Q: A tryptophan sits in a loop of this target, a dienelactone hydrolase family protein from Nocardioidaceae. What does a nanobody need in order to bind around it?

The target sequence is: MTEIVLFHHALGQTDGFLAFADDLRATGSLVHTPDVFAGRTFPTVDEGVAHGDEVGRPELRRRAAEGVAELPPDVVWAGASLGVVFAQEYAQTRPGARGALLLYAALPVEAFETPWPDGLPVQVHGMADDPWMDWDAEVAPFAAASGAEVFRYPGSGHVFAEVGNVDHDADAAALLRERVLAFLAELPQR

The starting nanobody is: EVQLVESGGRLVRTGGSLRLSCAASGFTSKIYYNGWFRQAPGKEREVVAAIRFYFDISWHADFVKGRFTISRDNAKNTVYLQMNSLKPEDTAVYYCAAKSGDGDGGYSGTLYWGQGTQVTVSS

Folding the sequences together gives this model.
């Protein structure tokens, strides 16, 4: 049984985000979904980002830390877009992680205090023309430092694996889910 | 009209400090990425530091780690590069870059560049 912490994107815990978490649960994973937006959801990335800016990073980080305070260290740290900020930080700075899943974003390892842990498995997923991702300046350096599996999907959408999202792409979403489930199944037992 | 204007580049001695500024104007969508790049004569343009939008997440290339710091003043729509312990190898034209939703609509971003500011570090 794999334990996962899944941080939401800038739209908040939308119905589609929670449905994705349920897809992972259906395969036997225990999935925690911390809510850094305190119940708020937004129809557009711009509005969600504006809300996140209003709350501010110190408070968002406090909420993330509160949501994981009682969890064991041997989890998969997962995040969608905004949520990558928390998932990647925890994967780099908390000892004992099982792996990481970085959806629609990845930041250079230098964005956080410590290097990528040796041998920590990680996947990055994103569309090739996603305007929110910088493949050359951010994702490629991250992949070089971490050894990540990197999956690029045709298209220009952002949150493409979420049913109900304006950018939903059924074929890319199905392939992403297949790859994520295979990743989770192949993680070393602890 | 979308515009990025760098300033602050000049001649400084080895070991000196310098602060570059990049003022943004004319953007109708929020800027979600700012970066500093540099290009030395005969070399390719390379990323120096970046600040990823909304939560002030930043990173710096290894060759400037501990010496340079990117920061942003949202009220002035300005991003800075504080450059300390300068070396002759830091001599380059420094470019500001930004991404926003302007141009293509939705989440489509266009990478915008400033004209550059010359930094020269002498012995």
């Amino acid at each position: 049984m794999t334990e996962i912490v899944l941080f939401h994107h800038a739209l908040g815990q939308t119905d589609g985000f929670l449905a994705f978490a349920d897809d992972l649960r259906a395969t036997g994973s225990l999935v925690h979904t911390p809510d850094v937006f305190a119940g708020r959801t937004f129809p557009t990335v711009d509005e969600g980002v504006a809300h996140g800016d209003e709350v501010g990073r110190p408070e968002l980080r406090r909420r993330a830390a509160e949501g994981v305070a009682e969890l064991p260290p041997d989890v998969v740290w997962a995040g969608a877009s905004l949520g990558v900020v928390f998932a990647q930080e925890y994967a780099q700075t908390r000892p004992g992680a099982r792996g990481a899943l970085l959806l629609y974003a990845a930041l250079p390892v230098e964005a956080f205090e410590t290097p990528w842990p040796d041998g920590l498995p990680v996947q990055v997923h994103g569309m090739a023309d996603d305007p929110w991702m910088d493949w050359d300046a951010e994702v490629a350096p991250f992949a070089a430092a971490s050894g990540a599996e990197v999956f690029r999907y045709p298209g220009s959408g952002h949150v493409f694996a979420e049913v109900g999202n304006v950018d939903h792409d059924a074929d890319a979403a199905a392939l992403l889910r297949e790859r994520v489930l295979a990743f989770l199944a192949e993680l070393p037992q602890r | 009209e979308v515009q990025l204007v760098e300033s602050g580049g000049r001649l400084v001695r080895t070991g000196g400090s310098l602060r570059l500024s990049c003022a943004a104007s004319g953007f109708t969508s929020k800027i979600y990425y700012n970066g500093w790049f540099r290009q030395a004569p005969g070399k390719e343009r390379e990323v120096v530091a970046a600040i990823r939008f909304y939560f002030d997440i930043s990173w710096h290339a290894d060759f400037v780690k501990g010496r340079f710091t990117i920061s942003r003043d949202n009220a002035k729509n300005t991003v800075y590069l504080q450059m300390n312990s300068l070396k002759p190898e830091d001599t380059a034209v420094y470019y500001c870059a930004a991404k926003s939703g302007d141009g293509d609509g939705g989440y489509s971003g266009t990478l915008y560049w400033g004209q550059g500011t010359q930094v020269t570090v002498s012995s």

A: The structures and binding effects here are all model predictions, with no assay behind them. Numbering runs sequentially along each chain. That tryptophan is target W132, and binder Y32, Y54 and Y107 initially rest against it. Each candidate is compared with the parent sequence, meaning the best design so far.

Q: Is this binder improved by Y107G, in CDR3?

A: It appears not; predicted binding is about the same. The tyrosine lies against target P131 and W132, whereas glycine only grazes D129, D130 and P131. The ring seems dispensable, but removing it brings no advantage.

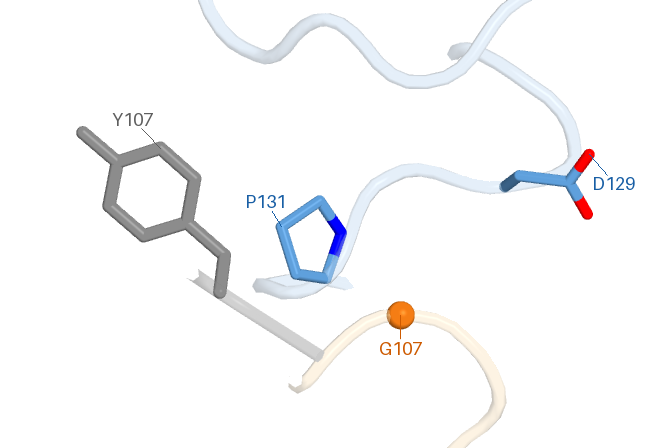
Y107G near target D129 and P131, with the old binder laid onto the new pose, the old side chain gray, the new residue orange and the target blue. Throughout, dashed lines are the polar contacts of just the one model drawn; the text follows the consensus of the predictions, so the two can differ.

Q: Would I57W, in CDR2, be expected to raise or lower binding?

A: Lower it, most likely. Isoleucine fits against target R57 and V85, and with tryptophan the binder cannot be placed reliably. The larger side chain may not have room.

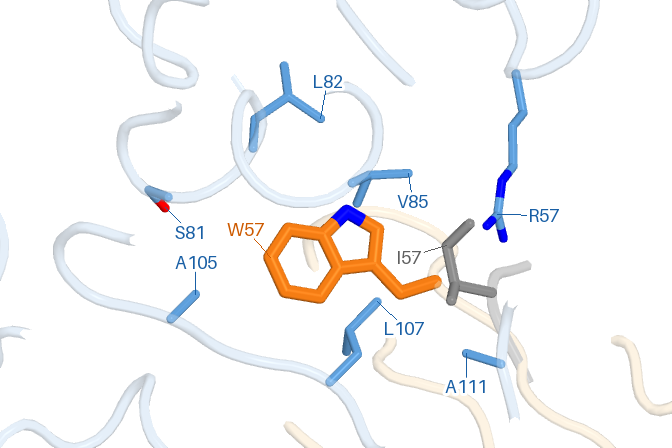
I57W among target R57, L82, V85, L107 and A111.

Q: If the R52M variant were made, would it lose grip on the target?

A: Yes, its predicted grip loosens. This CDR2 arginine touches target L107, hydrogen-bonds to the W132 backbone and forms a salt bridge with E138. Methionine cannot supply those polar interactions, which may be why no dependable binding arrangement emerges.

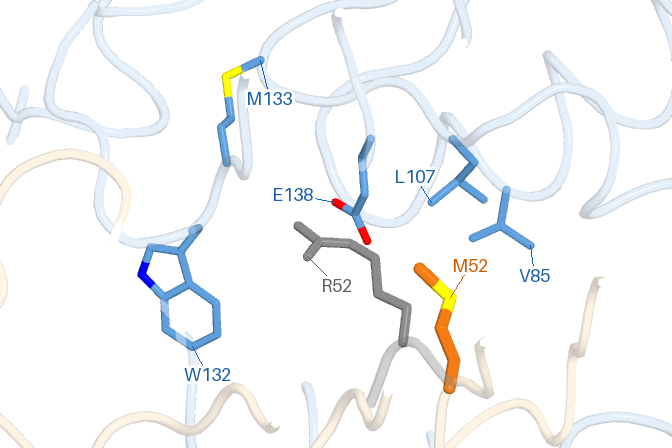
R52M with target L107, W132, M133 and E138.

Q: Does R52N improve the binder?

A: Apparently not; modelled binding hardly changes. Asparagine gives up the arginine's contacts but makes a hydrogen bond to target E138. Binder K99 also gains packing against target D134, while binder I57 leaves target R57. A polar link to E138 may suffice in this setting. The parent sequence keeps arginine.

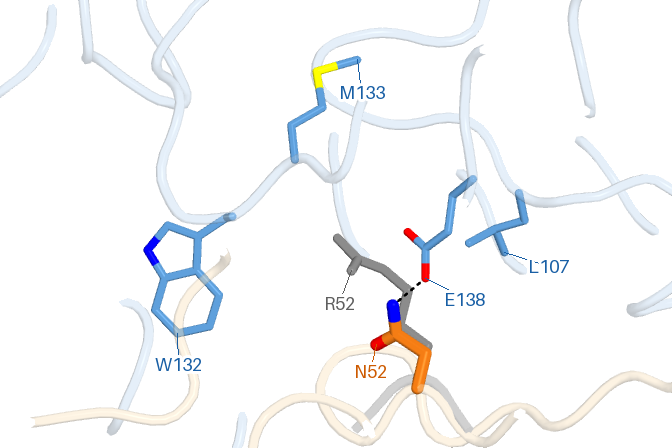
R52N with target L107, W132, M133 and E138.

Q: Should Y107E raise or lower binding?

A: Neither; it is predicted to stay about level. Glutamate loses the ring's contacts with target P131 and W132 and finds no lasting partner. As with glycine, this suggests the tyrosine contributes little here.

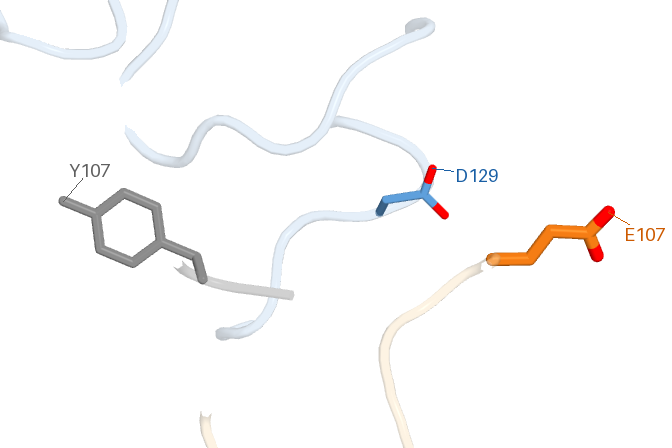
Y107E near target D129, with the old binder laid onto the new pose.

Q: Would I57V cost the binder any grip?

A: No, its computed grip stays much the same. Valine, a carbon smaller, keeps target V85 but no longer reaches R57, and binder Y107 slips off target W132. A compact branched side chain seems sufficient, though the starting design remains the parent sequence.

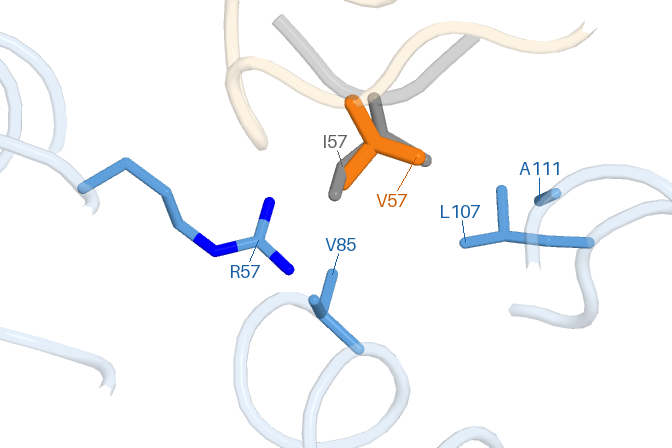
I57V with target R57, V85, L107 and A111.

Q: Is the binder improved by G109P, in CDR3?

A: It appears so, by a large predicted margin. Glycine merely brushes target P131, whereas proline nestles against both P131 and W132. Its ring adds nonpolar surface and restricts the backbone, which plausibly steadies CDR3 against this target loop. Elsewhere, binder K30 gains contact with target V49 and binder W59 with target A137, while binder Y107 loses target W132. G109P enters the parent sequence.

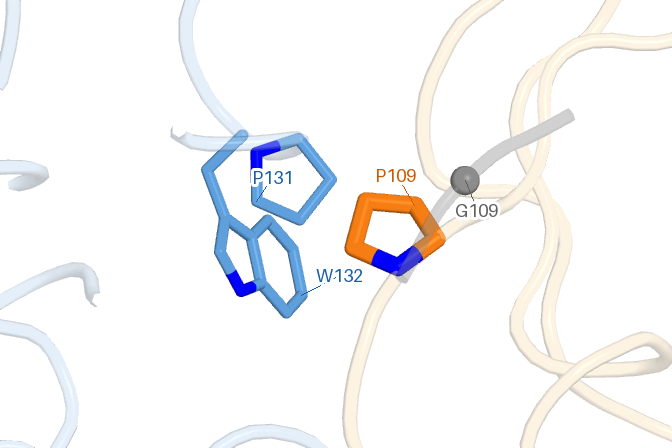
G109P with target P131 and W132.

Q: Relative to that parent sequence, would Y54A+I57V raise or lower binding?

A: Raise it, the predictions say. In CDR2, Y54 lies against target V49 and L82, while alanine only skims V49 and D53. Valine again keeps target V85 and releases R57. In CDR1, binder S29 gains a hydrogen bond to target D46. Less bulk may let the neighbouring loops settle better. I57V alone is neutral in the starting design, but neither substitution is isolated in this one, so the credit goes to the pair. Both are carried forward.

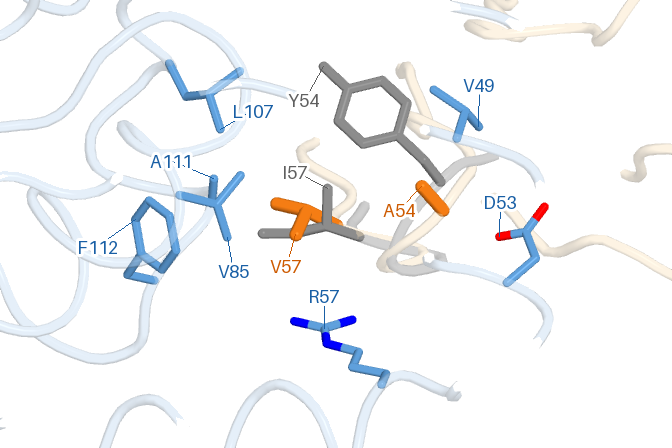
Y54A+I57V with target V49, D53, R57, V85, L107 and F112.

Q: If R52N were made in this background, would the binder lose grip?

A: Yes, its modelled grip loosens greatly. Asparagine again hydrogen-bonds to target E138, replacing arginine's salt bridge and its bond to the W132 backbone. This time binder W59 also loses its hold on target E138, and binder S29 its bond to target D46. New contacts, including binder F37 with target A137, apparently cannot compensate. A substitution tolerated in one background can be costly in another.

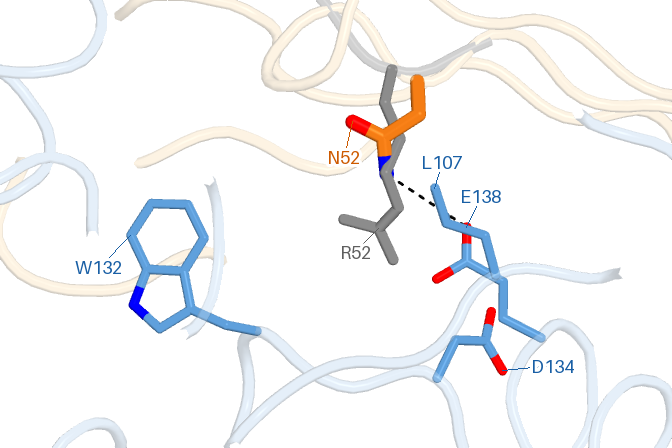
R52N with target L107, W132, D134 and E138.

Q: Does W59R, in CDR2, make a better binder?

A: It appears not; predicted binding is far worse. The tryptophan spreads across target P108, E110, A111, A137 and E138, and hydrogen-bonds to E138. The arginine candidate has no trustworthy placement. Despite the nearby glutamates, positive charge seems a poor replacement for a broad aromatic face.

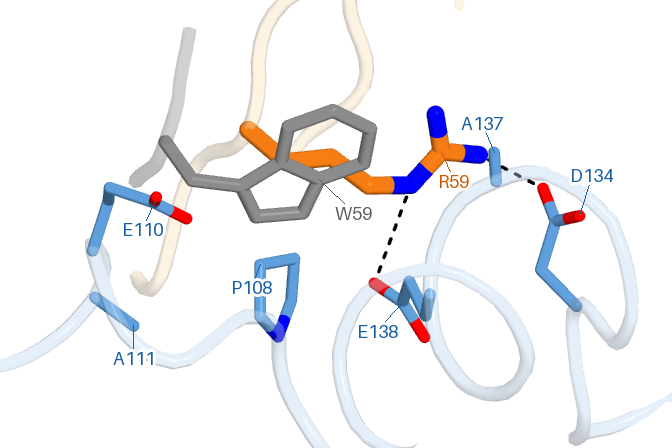
W59R with target P108, E110, A111, A137 and E138.

Q: Would K99V, in CDR3, be expected to raise or lower binding?

A: Lower it sharply, most likely. In the parent sequence, lysine hydrogen-bonds to the backbone of target P131. With valine, the modelled complex becomes uncertain, perhaps because this short side chain has neither the reach nor the donor group for that bond.

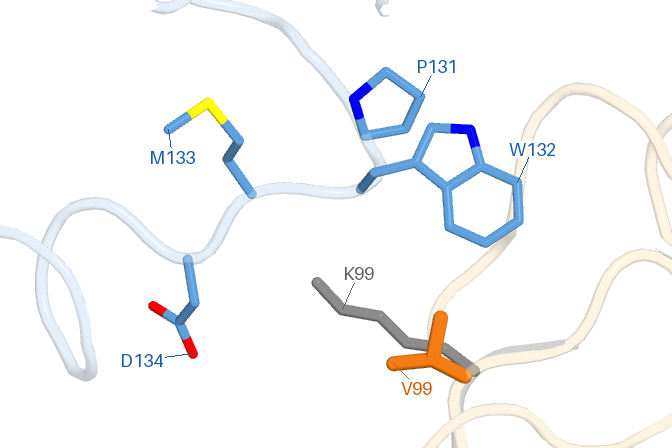
K99V near target P131, W132, M133 and D134, with the variant laid onto the earlier design's pose.

Q: Would Y32F, in CDR1, loosen the binder's grip?

A: Yes, a looser grip is predicted. Tyrosine contacts target V45, V49 and W132 and hydrogen-bonds to D46. Phenylalanine retains only W132. Since the two differ by just a hydroxyl, that bond probably also positions the ring against the valines.

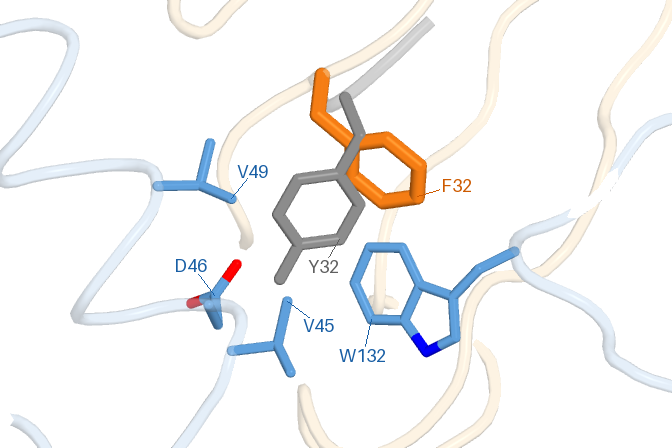
Y32F with target V45, D46, V49 and W132.

Q: Is the binder improved by F53S+F55Q, both in CDR2?

A: It appears not; computed binding worsens greatly. Binder F53 only grazes target D53, but binder F55 sits among target R57, L60, L82, V85 and F86, with a backbone hydrogen bond to R57. With both rings replaced by polar groups, no convincing bound arrangement remains. Glutamine facing that largely nonpolar pocket is a plausible cause, although this candidate cannot separate the substitutions.

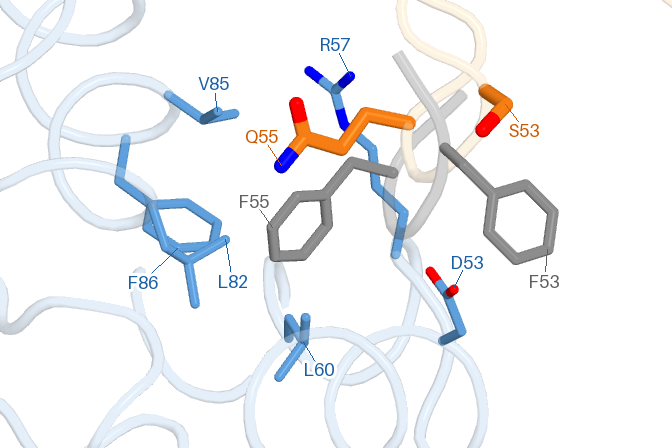
F53S+F55Q with target D53, R57, L60, L82, V85 and F86.

Q: Would F55L raise or lower binding?

A: Raise it, according to the predictions. Leucine keeps the ring's packing partners and adds target R61, and its backbone hydrogen bond goes to R61 instead of R57. Target R57 now makes a backbone hydrogen bond with binder F53 and a salt bridge with binder D56. Binder V57 also reaches target L107, though binder W59 leaves target E110. Leucine may satisfy the nonpolar pocket while letting CDR2 fit more closely. F55L joins the parent sequence.

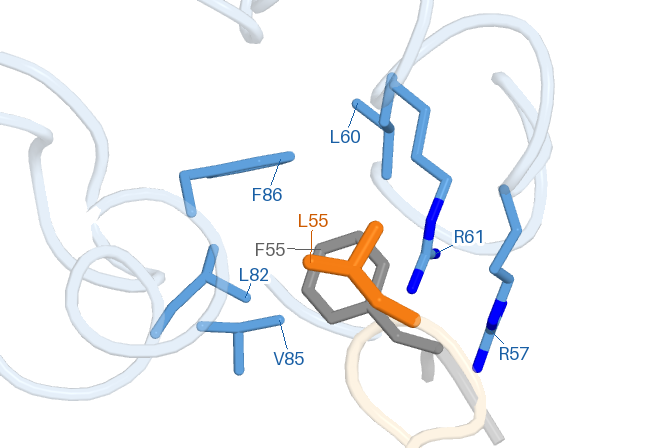
F55L with target R57, L60, R61, L82, V85 and F86.

Q: If the K30S+S100L candidate were made, would it lose grip?

A: Yes, its expected grip is much weaker. In CDR1, K30 lies along target D46, V49 and A50, with a backbone hydrogen bond to D46 and a salt bridge to D53. Serine scarcely reaches D46. Position 100, in CDR3, has no stable target contact with either side chain. Binder F53 and L55 lose their backbone bonds, although binder G105 gains one with target V45. Losing lysine is the likelier explanation, but an indirect effect of leucine remains possible.

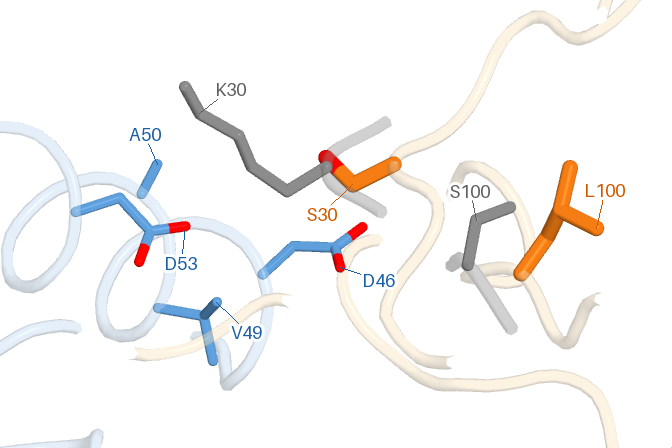
K30S+S100L with target D46, V49, A50 and D53.

Q: With F55L in place, is the binder improved by R52N?

A: It appears not; predicted binding falls steeply. The salt bridge to target E138 and the bond to the W132 backbone disappear, leaving asparagine only glancing contact with E138. The binder shifts, bringing its L55 against target L107 while its K30 loses target D46 and V49. Arginine may help hold this design in register across the site.

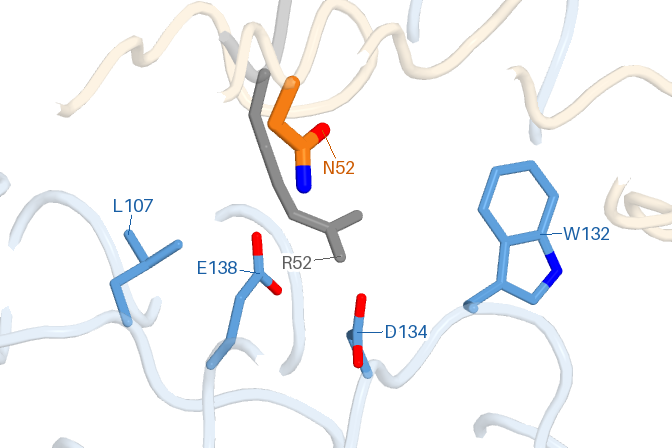
R52N beside target L107, W132, D134 and E138.

Q: Which design comes out best overall?

A: The one carrying Y54A+F55L+I57V+G109P, with a confidently modelled interface and far better predicted binding than the start. Its sequence is: EVQLVESGGRLVRTGGSLRLSCAASGFTSKIYYNGWFRQAPGKEREVVAAIRFALDVSWHADFVKGRFTISRDNAKNTVYLQMNSLKPEDTAVYYCAAKSGDGDGGYSPTLYWGQGTQVTVSS

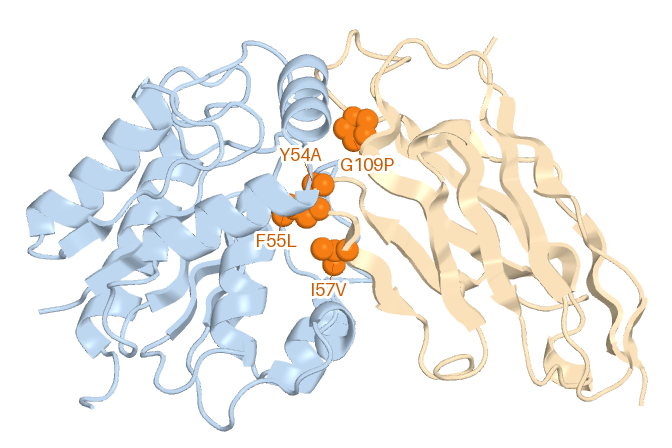
The whole final complex, with the target pale blue, the binder pale orange and the side chains of Y54A+F55L+I57V+G109P as orange spheres.

Q: What does this target want from a binder?

A: The predictions favor well-fitted nonpolar side chains surrounded by specific polar links. Binder position 109 does well with proline against target P131 and W132. Position 55 prefers leucine to phenylalanine in the pocket of target L60, L82, V85 and F86, and position 59 suits tryptophan across target P108, A111, A137 and E138. Alanine at binder 54 and valine at 57 are favored together.

For the polar links, they favor binder R52 reaching target E138 and the W132 backbone, binder K99 reaching the target P131 backbone, and the hydroxyl of binder Y32 meeting target D46. Binder K30, opposite target D53, is probably worth keeping too, while position 107 looks permissive in the starting design.

They argue against tryptophan at binder 57, arginine at 59, valine at 99, and making 53 and 55 polar together. They also disfavor replacing binder R52, even with an asparagine that the starting design tolerates.